The target was an XRE family transcriptional regulator from Eubacteriales, or possibly one domain of it: MPIRYKVNIIAALKEAGYSTYKLRKEKLLGEATLQKFRNEELVSWDNIATVCQLLCCQPGDLMEYIPEQPHPQEGV

The starting binder was a nanobody, numbered here sequentially along its chain: EVQLVESGGGLVQAGESLRLSCAASGSSIRNLPLGWYRQPPGKQREGVAAIDALGILEYAESVKGRFAISKANAKNTVYLQMNSLRPEDTAVYYCKVFQGLKSYWGQGTQVTVSS

The predicted pose of the binder on its target:
Amino acid sequence: MPIRYKVNIIAALKEAGYSTYKLRKEKLLGEATLQKFRNEELVSWDNIATVCQLLCCQPGDLMEYIPEQPHPQEGV
Amino acid sequence: EVQLVESGGGLVQAGESLRLSCAASGSSIRNLPLGWYRQPPGKQREGVAAIDALGILEYAESVKGRFAISKANAKNTVYLQMNSLRPEDTAVYYCKVFQGLKSYWGQGTQVTVSS
């Protein structure tokens, strides 16, 4: 995948004081979004903004672009 | 990078009060998740009180109504007011700040509550 997380988002949130229970109770992040973080799947930009607010960080602290290797058999 | 120094610990009798201070330097603590933790003798470190990035306060059940966390942004300092102290509150108290996806800890201050 060309965009991937640099850190374990769930672990970072826990370190900052946000258990998954607290995140749902405070209606900050939904279970579907939390499951996407566990699976290292993409989430909405609104969800990334929420994580950045809670962790006092920038999107680039959370993710990076990894170029895919060219496929040698790409057709015309 | 934030550096933290706790102070205000000591020996007190049950029922008395103490106020702990945590002076931060190197970065502003405004908007940073922060809190107080303690390690009782022979036990694991446990959370006591916290202020999150949204300014919401959280307390361990065992200290609710007795302890109050606060901060003074102008002094870059976090406080823990501890009232009605009990022997089971005896512990080393640590200040923690979360910055740059890392936790930063002070060296701790000892609180001992005698019966």
């Amino acid at each position: 995948m060309p965009i991937r997380y640099k850190v374990n988002i769930i672990a970072a949130l826990k370190e900052a004081g946000y258990s998954t229970y607290k995140l749902r109770k405070e209606k900050l992040l939904g279970e579907a979004t939390l499951q996407k973080f566990r699976n290292e799947e993409l989430v909405s930009w609104d969800n990334i903004a929420t994580v950045c607010q809670l962790l006092c960080c920038q999107p680039g602290d959370l993710m990076e672009y990894i170029p895919e290797q060219p496929h040698p058999q790409e057709g015309v | 990078e934030v550096q933290l120094v706790e102070s205000g610990g000591g020996l007190v009798q049950a029922g008395e009060s103490l106020r702990l201070s945590c002076a931060a330097s190197g970065s502003s603590i405004r908007n940073l998740p922060l809190g107080w933790y303690r390690q009782p003798p022979g036990k694991q470190r446990e959370g006591v009180a916290a202020i999150d990035a949204l300014g919401i306060l959280e307390y361990a059940e065992s200290v609710k109504g007795r302890f109050a966390i606060s901060k003074a942004n102008a002094k870059n300092t976090v406080y823990l007011q501890m009232n009605s102290l009990r022997p089971e509150d005896t512990a080393v108290y640590y200040c923690k700040v979360f910055q740059g996806l890392k936790s930063y800890w002070g060296q701790g201050t000892q609180v001992t509550v005698s019966s």

The site combined helical target residues, including E15, A16, K22, Q53, L54 and L55, with loop residues such as V7, Y18 and C56. The binder's CDR1 lay against target A16 and C56, CDR2 against Y18, K22 and L54, and CDR3 against E15 and a largely nonpolar patch around L55. All structures and binding effects here were computed, not measured. Each trial added mutations to the template, the best design up to that point.

Trial 1 introduced F98M and L101N, which were predicted to make a much looser partner for the target. In CDR3, F98 had rested on target E15, A16 and L55, and L101 on V7, L55, C57 and D61. No reliable pose emerged. Losing an aromatic ring while putting an amide on a nonpolar patch plausibly weakened the loop's hold.

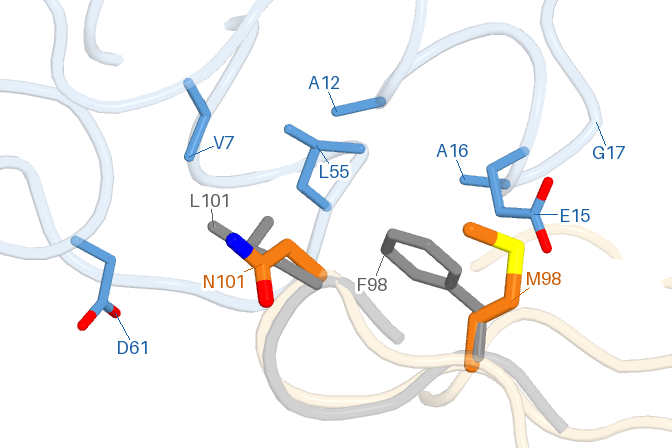
F98M and L101N overlaid on the template's pose near target V7, E15, A16 and L55, with old side chains gray, new ones orange and target residues blue. Dashes in these pictures mark polar contacts in a single prediction; a bond that most other predictions lack is treated as absent in the text.

With L54I and L101V in trial 2, the binder was expected to bind far more loosely. Binder L54, in CDR2, had touched target L28, Q53 and L54. The variant could not be placed with confidence. Both replacements were hydrophobic but branched nearer the backbone, suggesting that shape mattered at one or both positions.

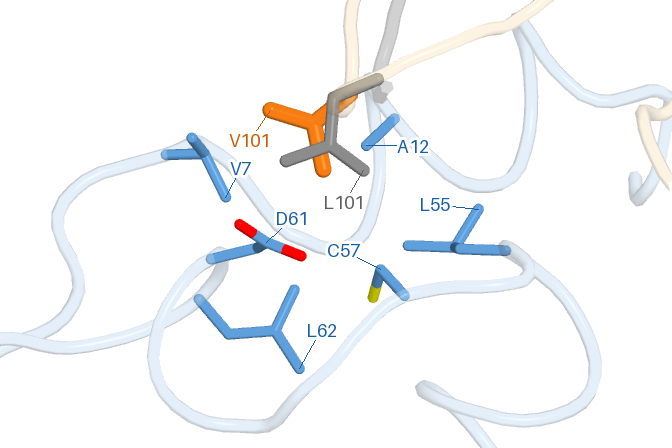
L101V with target V7, L55, C57 and D61.

In trial 3, the model indicated that P33V with D52E likely diminished binding greatly. P33, in CDR1, had sat on target A16, while D52, in CDR2, had hydrogen-bonded to Y18 and formed a salt bridge with K22. Glutamate kept the charge with a longer reach, and valine removed proline's backbone constraint. Without a dependable pose, the cause stayed unclear.

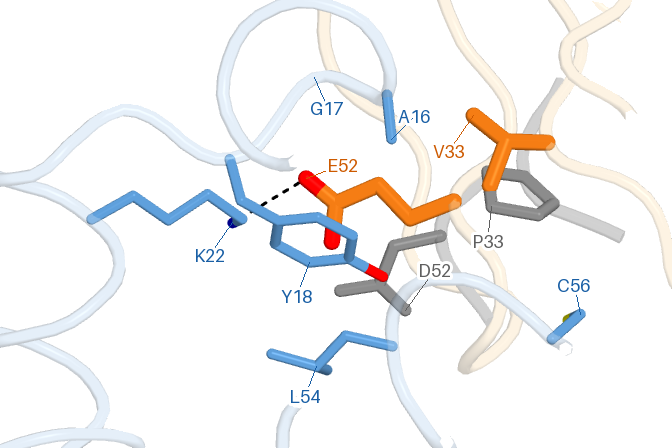
P33V and D52E with target A16, Y18 and K22.

After L101W and S103K in trial 4, predicted affinity fell steeply. Binder S103, in CDR3, had hydrogen-bonded to target E15. Lysine could in principle pair with that glutamate, but no convincing complex formed. It may have been too long, or tryptophan too bulky for the leucine's place.

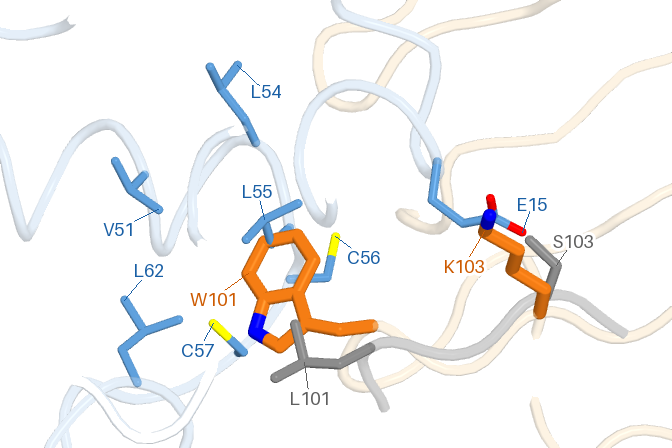
L101W and S103K overlaid on the template's pose near target E15, L55 and C57.

Trial 5 combined N31Q, D52R and L54H, giving the target what was modelled as a looser partner. R52 reached target E26 for a salt bridge, but stood near the positive K22, which aspartate had attracted. Binder E58 also came close to the like-charged E26. H54 only grazed the target, and Q31, like the asparagine, merely brushed C56. Repulsion and thinner packing probably outweighed the new bridge.

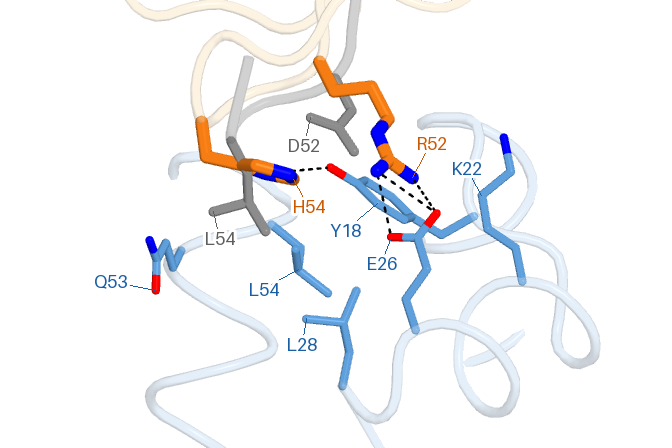
D52R and L54H with target Y18, K22, E26 and Q53.

Carrying P33F and L101T, the binder of trial 6 was computed to bind more loosely. F33 reached target G17 as well as A16, and binder K96 gained a salt bridge with E15. However, the smaller, more polar T101 kept V7 and D61 while losing L55 and C57, a loss that may have outweighed the gains.

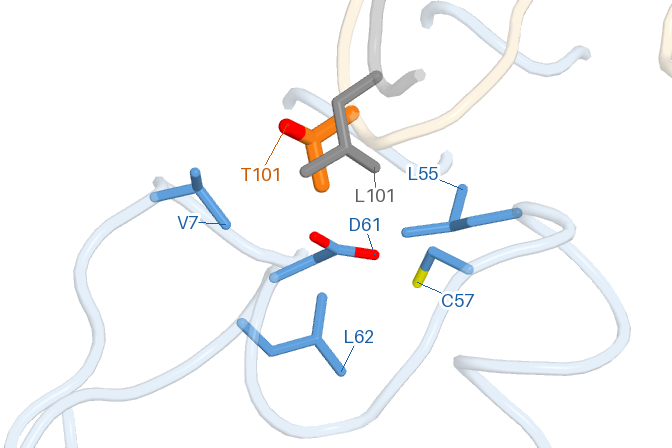
L101T with target V7, L55, C57 and D61.

According to the model, L32H and D52F in trial 7 likely enhanced binding. H32, in CDR1, stayed against target C56. F52 gave up aspartate's hydrogen bond and salt bridge, lying instead across G17, Y18 and K22, while binder L54 lost touch with target L28 and L54. Tyrosine's ring and lysine's hydrocarbon stem offer nonpolar surface, and covering it may have helped, although neither mutation was tested alone. This variant became the template.

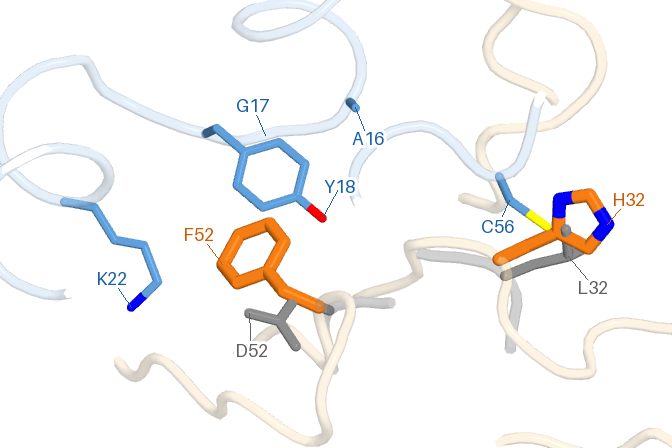
L32H and D52F with target G17, Y18, K22 and C56.

Trial 8 made N31Q, A53V and L101T, and predicted affinity dropped sharply. Binder A53, in CDR2, had made a backbone hydrogen bond to target Y18 and nestled against target L54. The variant's pose was uncertain. Valine may have crowded that close approach, though L101T had already appeared in a losing design.

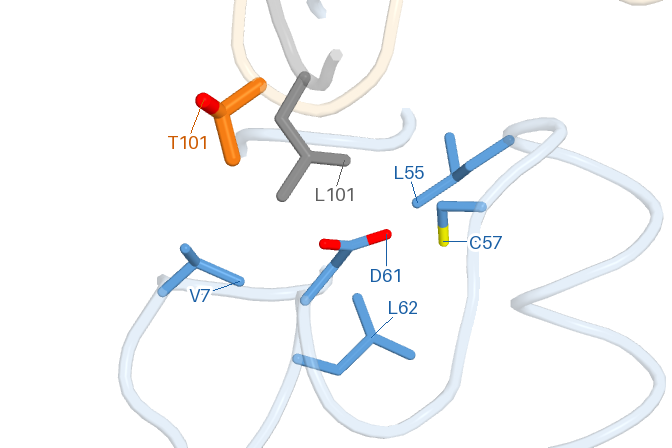
L101T overlaid on the template's pose near target V7, L55 and C57.

With K96R and F98G in trial 9, the target was expected to find a much looser partner. Binder K96, in CDR3, had hydrogen-bonded to the backbone of target E15. No trustworthy pose remained. Glycine removed the ring covering A16 and L55 and added flexibility, which seemed the likelier problem, but arginine could also have contributed.

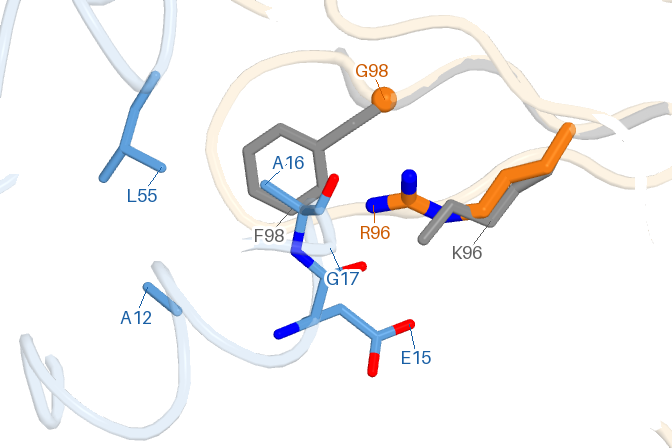
K96R and F98G overlaid on the template's pose near target E15, A16 and L55.

Once N31Y, I56Y and S103T were adopted in trial 10, the modelled binder bound far more loosely. Binder I56, in CDR2, had leaned on target E26, and S103 had hydrogen-bonded to both the side chain and backbone of E15. Threonine kept a hydroxyl while the tyrosines added bulk, but the model settled on no pose that could identify the cause.

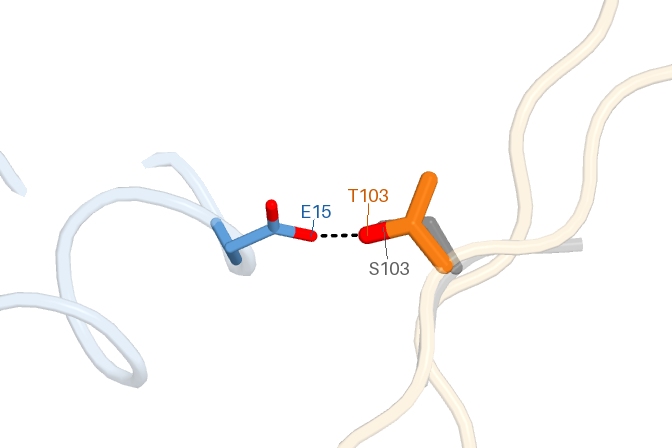
S103T with target E15.

The model suggested that E58D, Q99Y and S103N in trial 11 likely strengthened binding. D58, in CDR2, kept the salt bridge to target K22 with a shorter side chain. N103 preserved serine's hydrogen bonds to E15, and position 99, in CDR3, had no lasting target contact before or after. These unchanged contacts did not explain the gain. All three mutations entered the template.

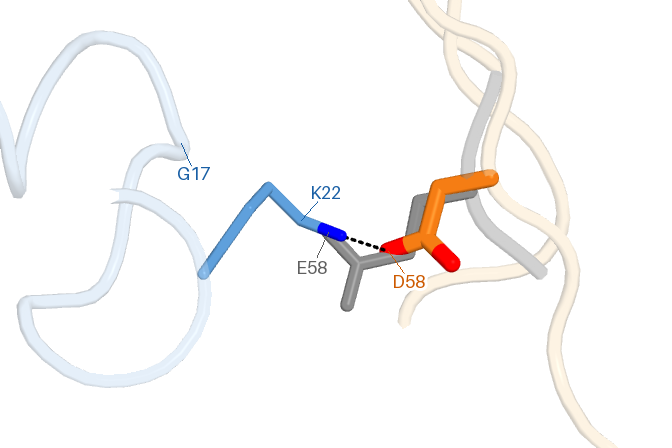
E58D with target G17 and K22.

Following F52L and L57I in trial 12, predicted affinity increased. L52 covered target G17, Y18 and K22 as phenylalanine had, so an aromatic ring appeared unnecessary. Position 57, in CDR2, still made no consistent contact, while binder L101 newly reached target L62. The binder may have seated itself better, and both mutations were carried forward.

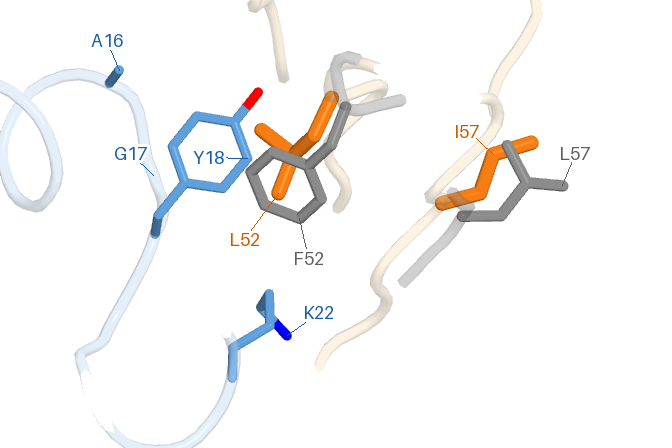
F52L and L57I with target G17, Y18 and K22.

Engineering in P33Y and L54R for trial 13 gave a far looser predicted partner. Y33 touched target A16 and G17, whereas proline had by now been touching A16 and Y18. R54 added target L28 and L54 to its Q53 contact, and binder K96 formed a salt bridge with E15. Yet L101 lost target L62, and N103 its bond to the E15 backbone. The larger side chains may have nudged CDR3 out of position.

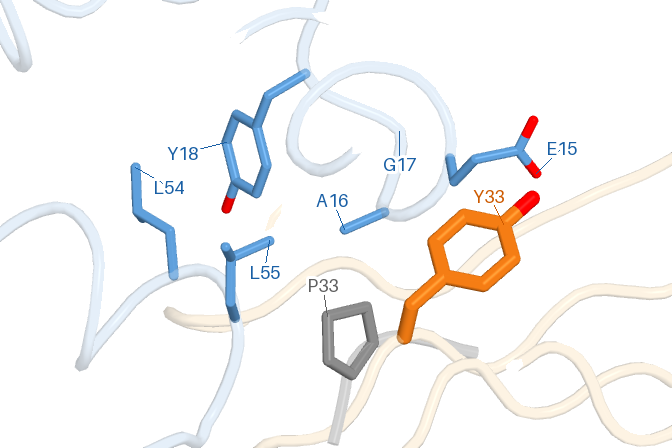
P33Y with target A16, G17 and Y18.

With N31T, L54E and D58N in trial 14, the binder was predicted to bind much more loosely. Asparagine removed the charge that had paired with target K22, and glutamate put a charge where leucine had met target Q53. Either could have been costly, but no firm pose was available to tell.

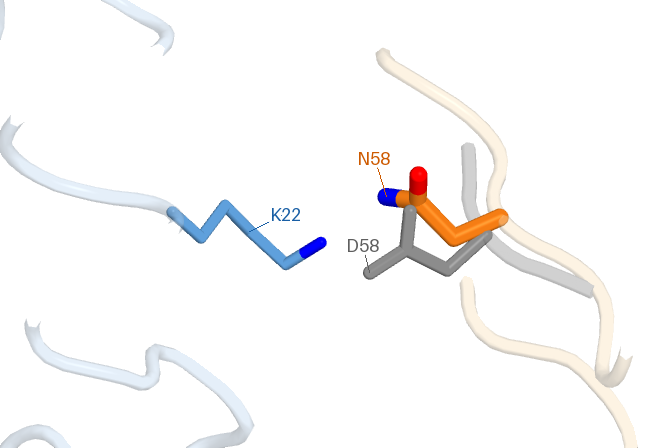
D58N overlaid on the template's pose near target K22.

By the model's account, A53D and L101R in trial 15 likely weakened binding severely. Both put charges against largely nonpolar surface, aspartate at target L54 and arginine at V7, L55 and L62. Target D61 offered arginine a possible partner, but no credible pose resulted, perhaps because burying charges means stripping away their water.

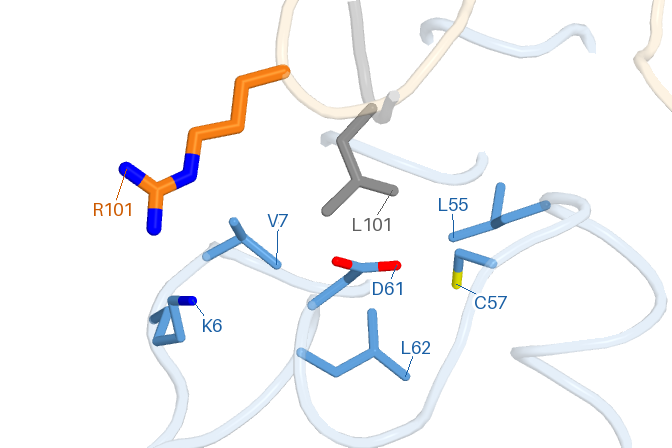
L101R overlaid on the template's pose near target V7, L55, D61 and L62.

With A53Y and K96I in trial 16, expected affinity decreased greatly. Tyrosine probably needed more room than alanine had beside target Y18 and L54, and isoleucine lacked lysine's amine for bonding to the E15 backbone. The pose was too uncertain to confirm either explanation.

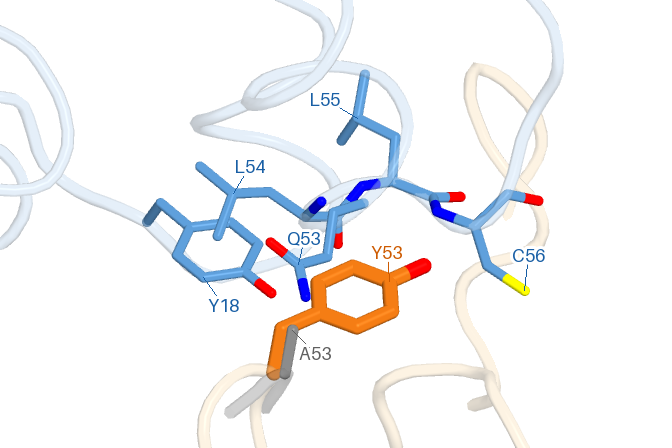
A53Y overlaid on the template's pose near target Y18, Q53 and L54.

Trial 17 brought in L52I and L54N, making a much looser partner in the model. I52 kept target Y18 and K22 but lost G17, and N54 exchanged packing against Q53 for a hydrogen bond. Binder A53 and I56 gained contacts with target Y18 and L28, respectively, while L101 lost L62. The new bond apparently could not compensate for the altered fit.

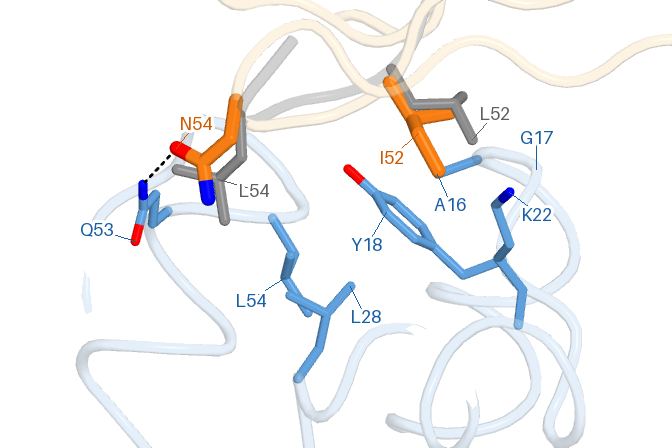
L52I and L54N with target G17, Y18, K22 and Q53.

Given N31F, P33E and F98L in trial 18, the binder was computed to bind far more loosely. N31 had only skimmed target C56, but P33 and F98 had both covered A16. No reliable pose was found. Placing a charge there while removing the aromatic ring plausibly spoiled that packing.

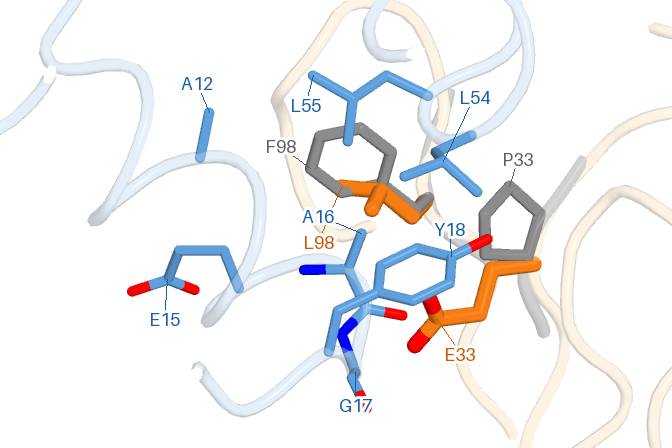
P33E and F98L overlaid on the template's pose near target A16, Y18 and L55.

The best design overall came from trial 12. It carried L32H, D52L, L57I, E58D, Q99Y and S103N, had a confidently modelled interface, and was predicted to bind far better than the start: EVQLVESGGGLVQAGESLRLSCAASGSSIRNHPLGWYRQPPGKQREGVAAILALGIIDYAESVKGRFAISKANAKNTVYLQMNSLRPEDTAVYYCKVFYGLKNYWGQGTQVTVSS

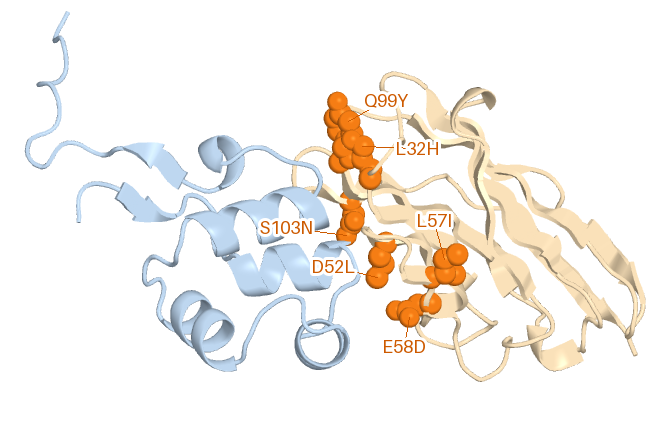
The final complex, with the target pale blue, the binder pale orange and side chains that differ from the start as orange spheres.

Because mutations always came in groups, the preferences at individual positions remained inferences. In CDR3, the predictions favored F98 over target A16 and L55, leucine at 101 on the patch around V7, L55 and L62, and K96 with serine or asparagine at 103 to hydrogen-bond with E15. In CDR1, they favored the compact P33 on target A16, with histidine or leucine at 32 against C56. In CDR2, they favored leucine or phenylalanine at 52 across target G17, Y18 and K22, a small A53 with its backbone bonded to Y18, leucine at 54 against Q53, I56 against E26, and an acid at 58 for K22. They argued against added bulk at 33 or 53, a positive charge beside target K22, and polar or charged residues at 54 or 101. Even swaps between similar hydrophobic residues often appeared in losing designs, so this target seemed to want a close match in shape as well as chemistry.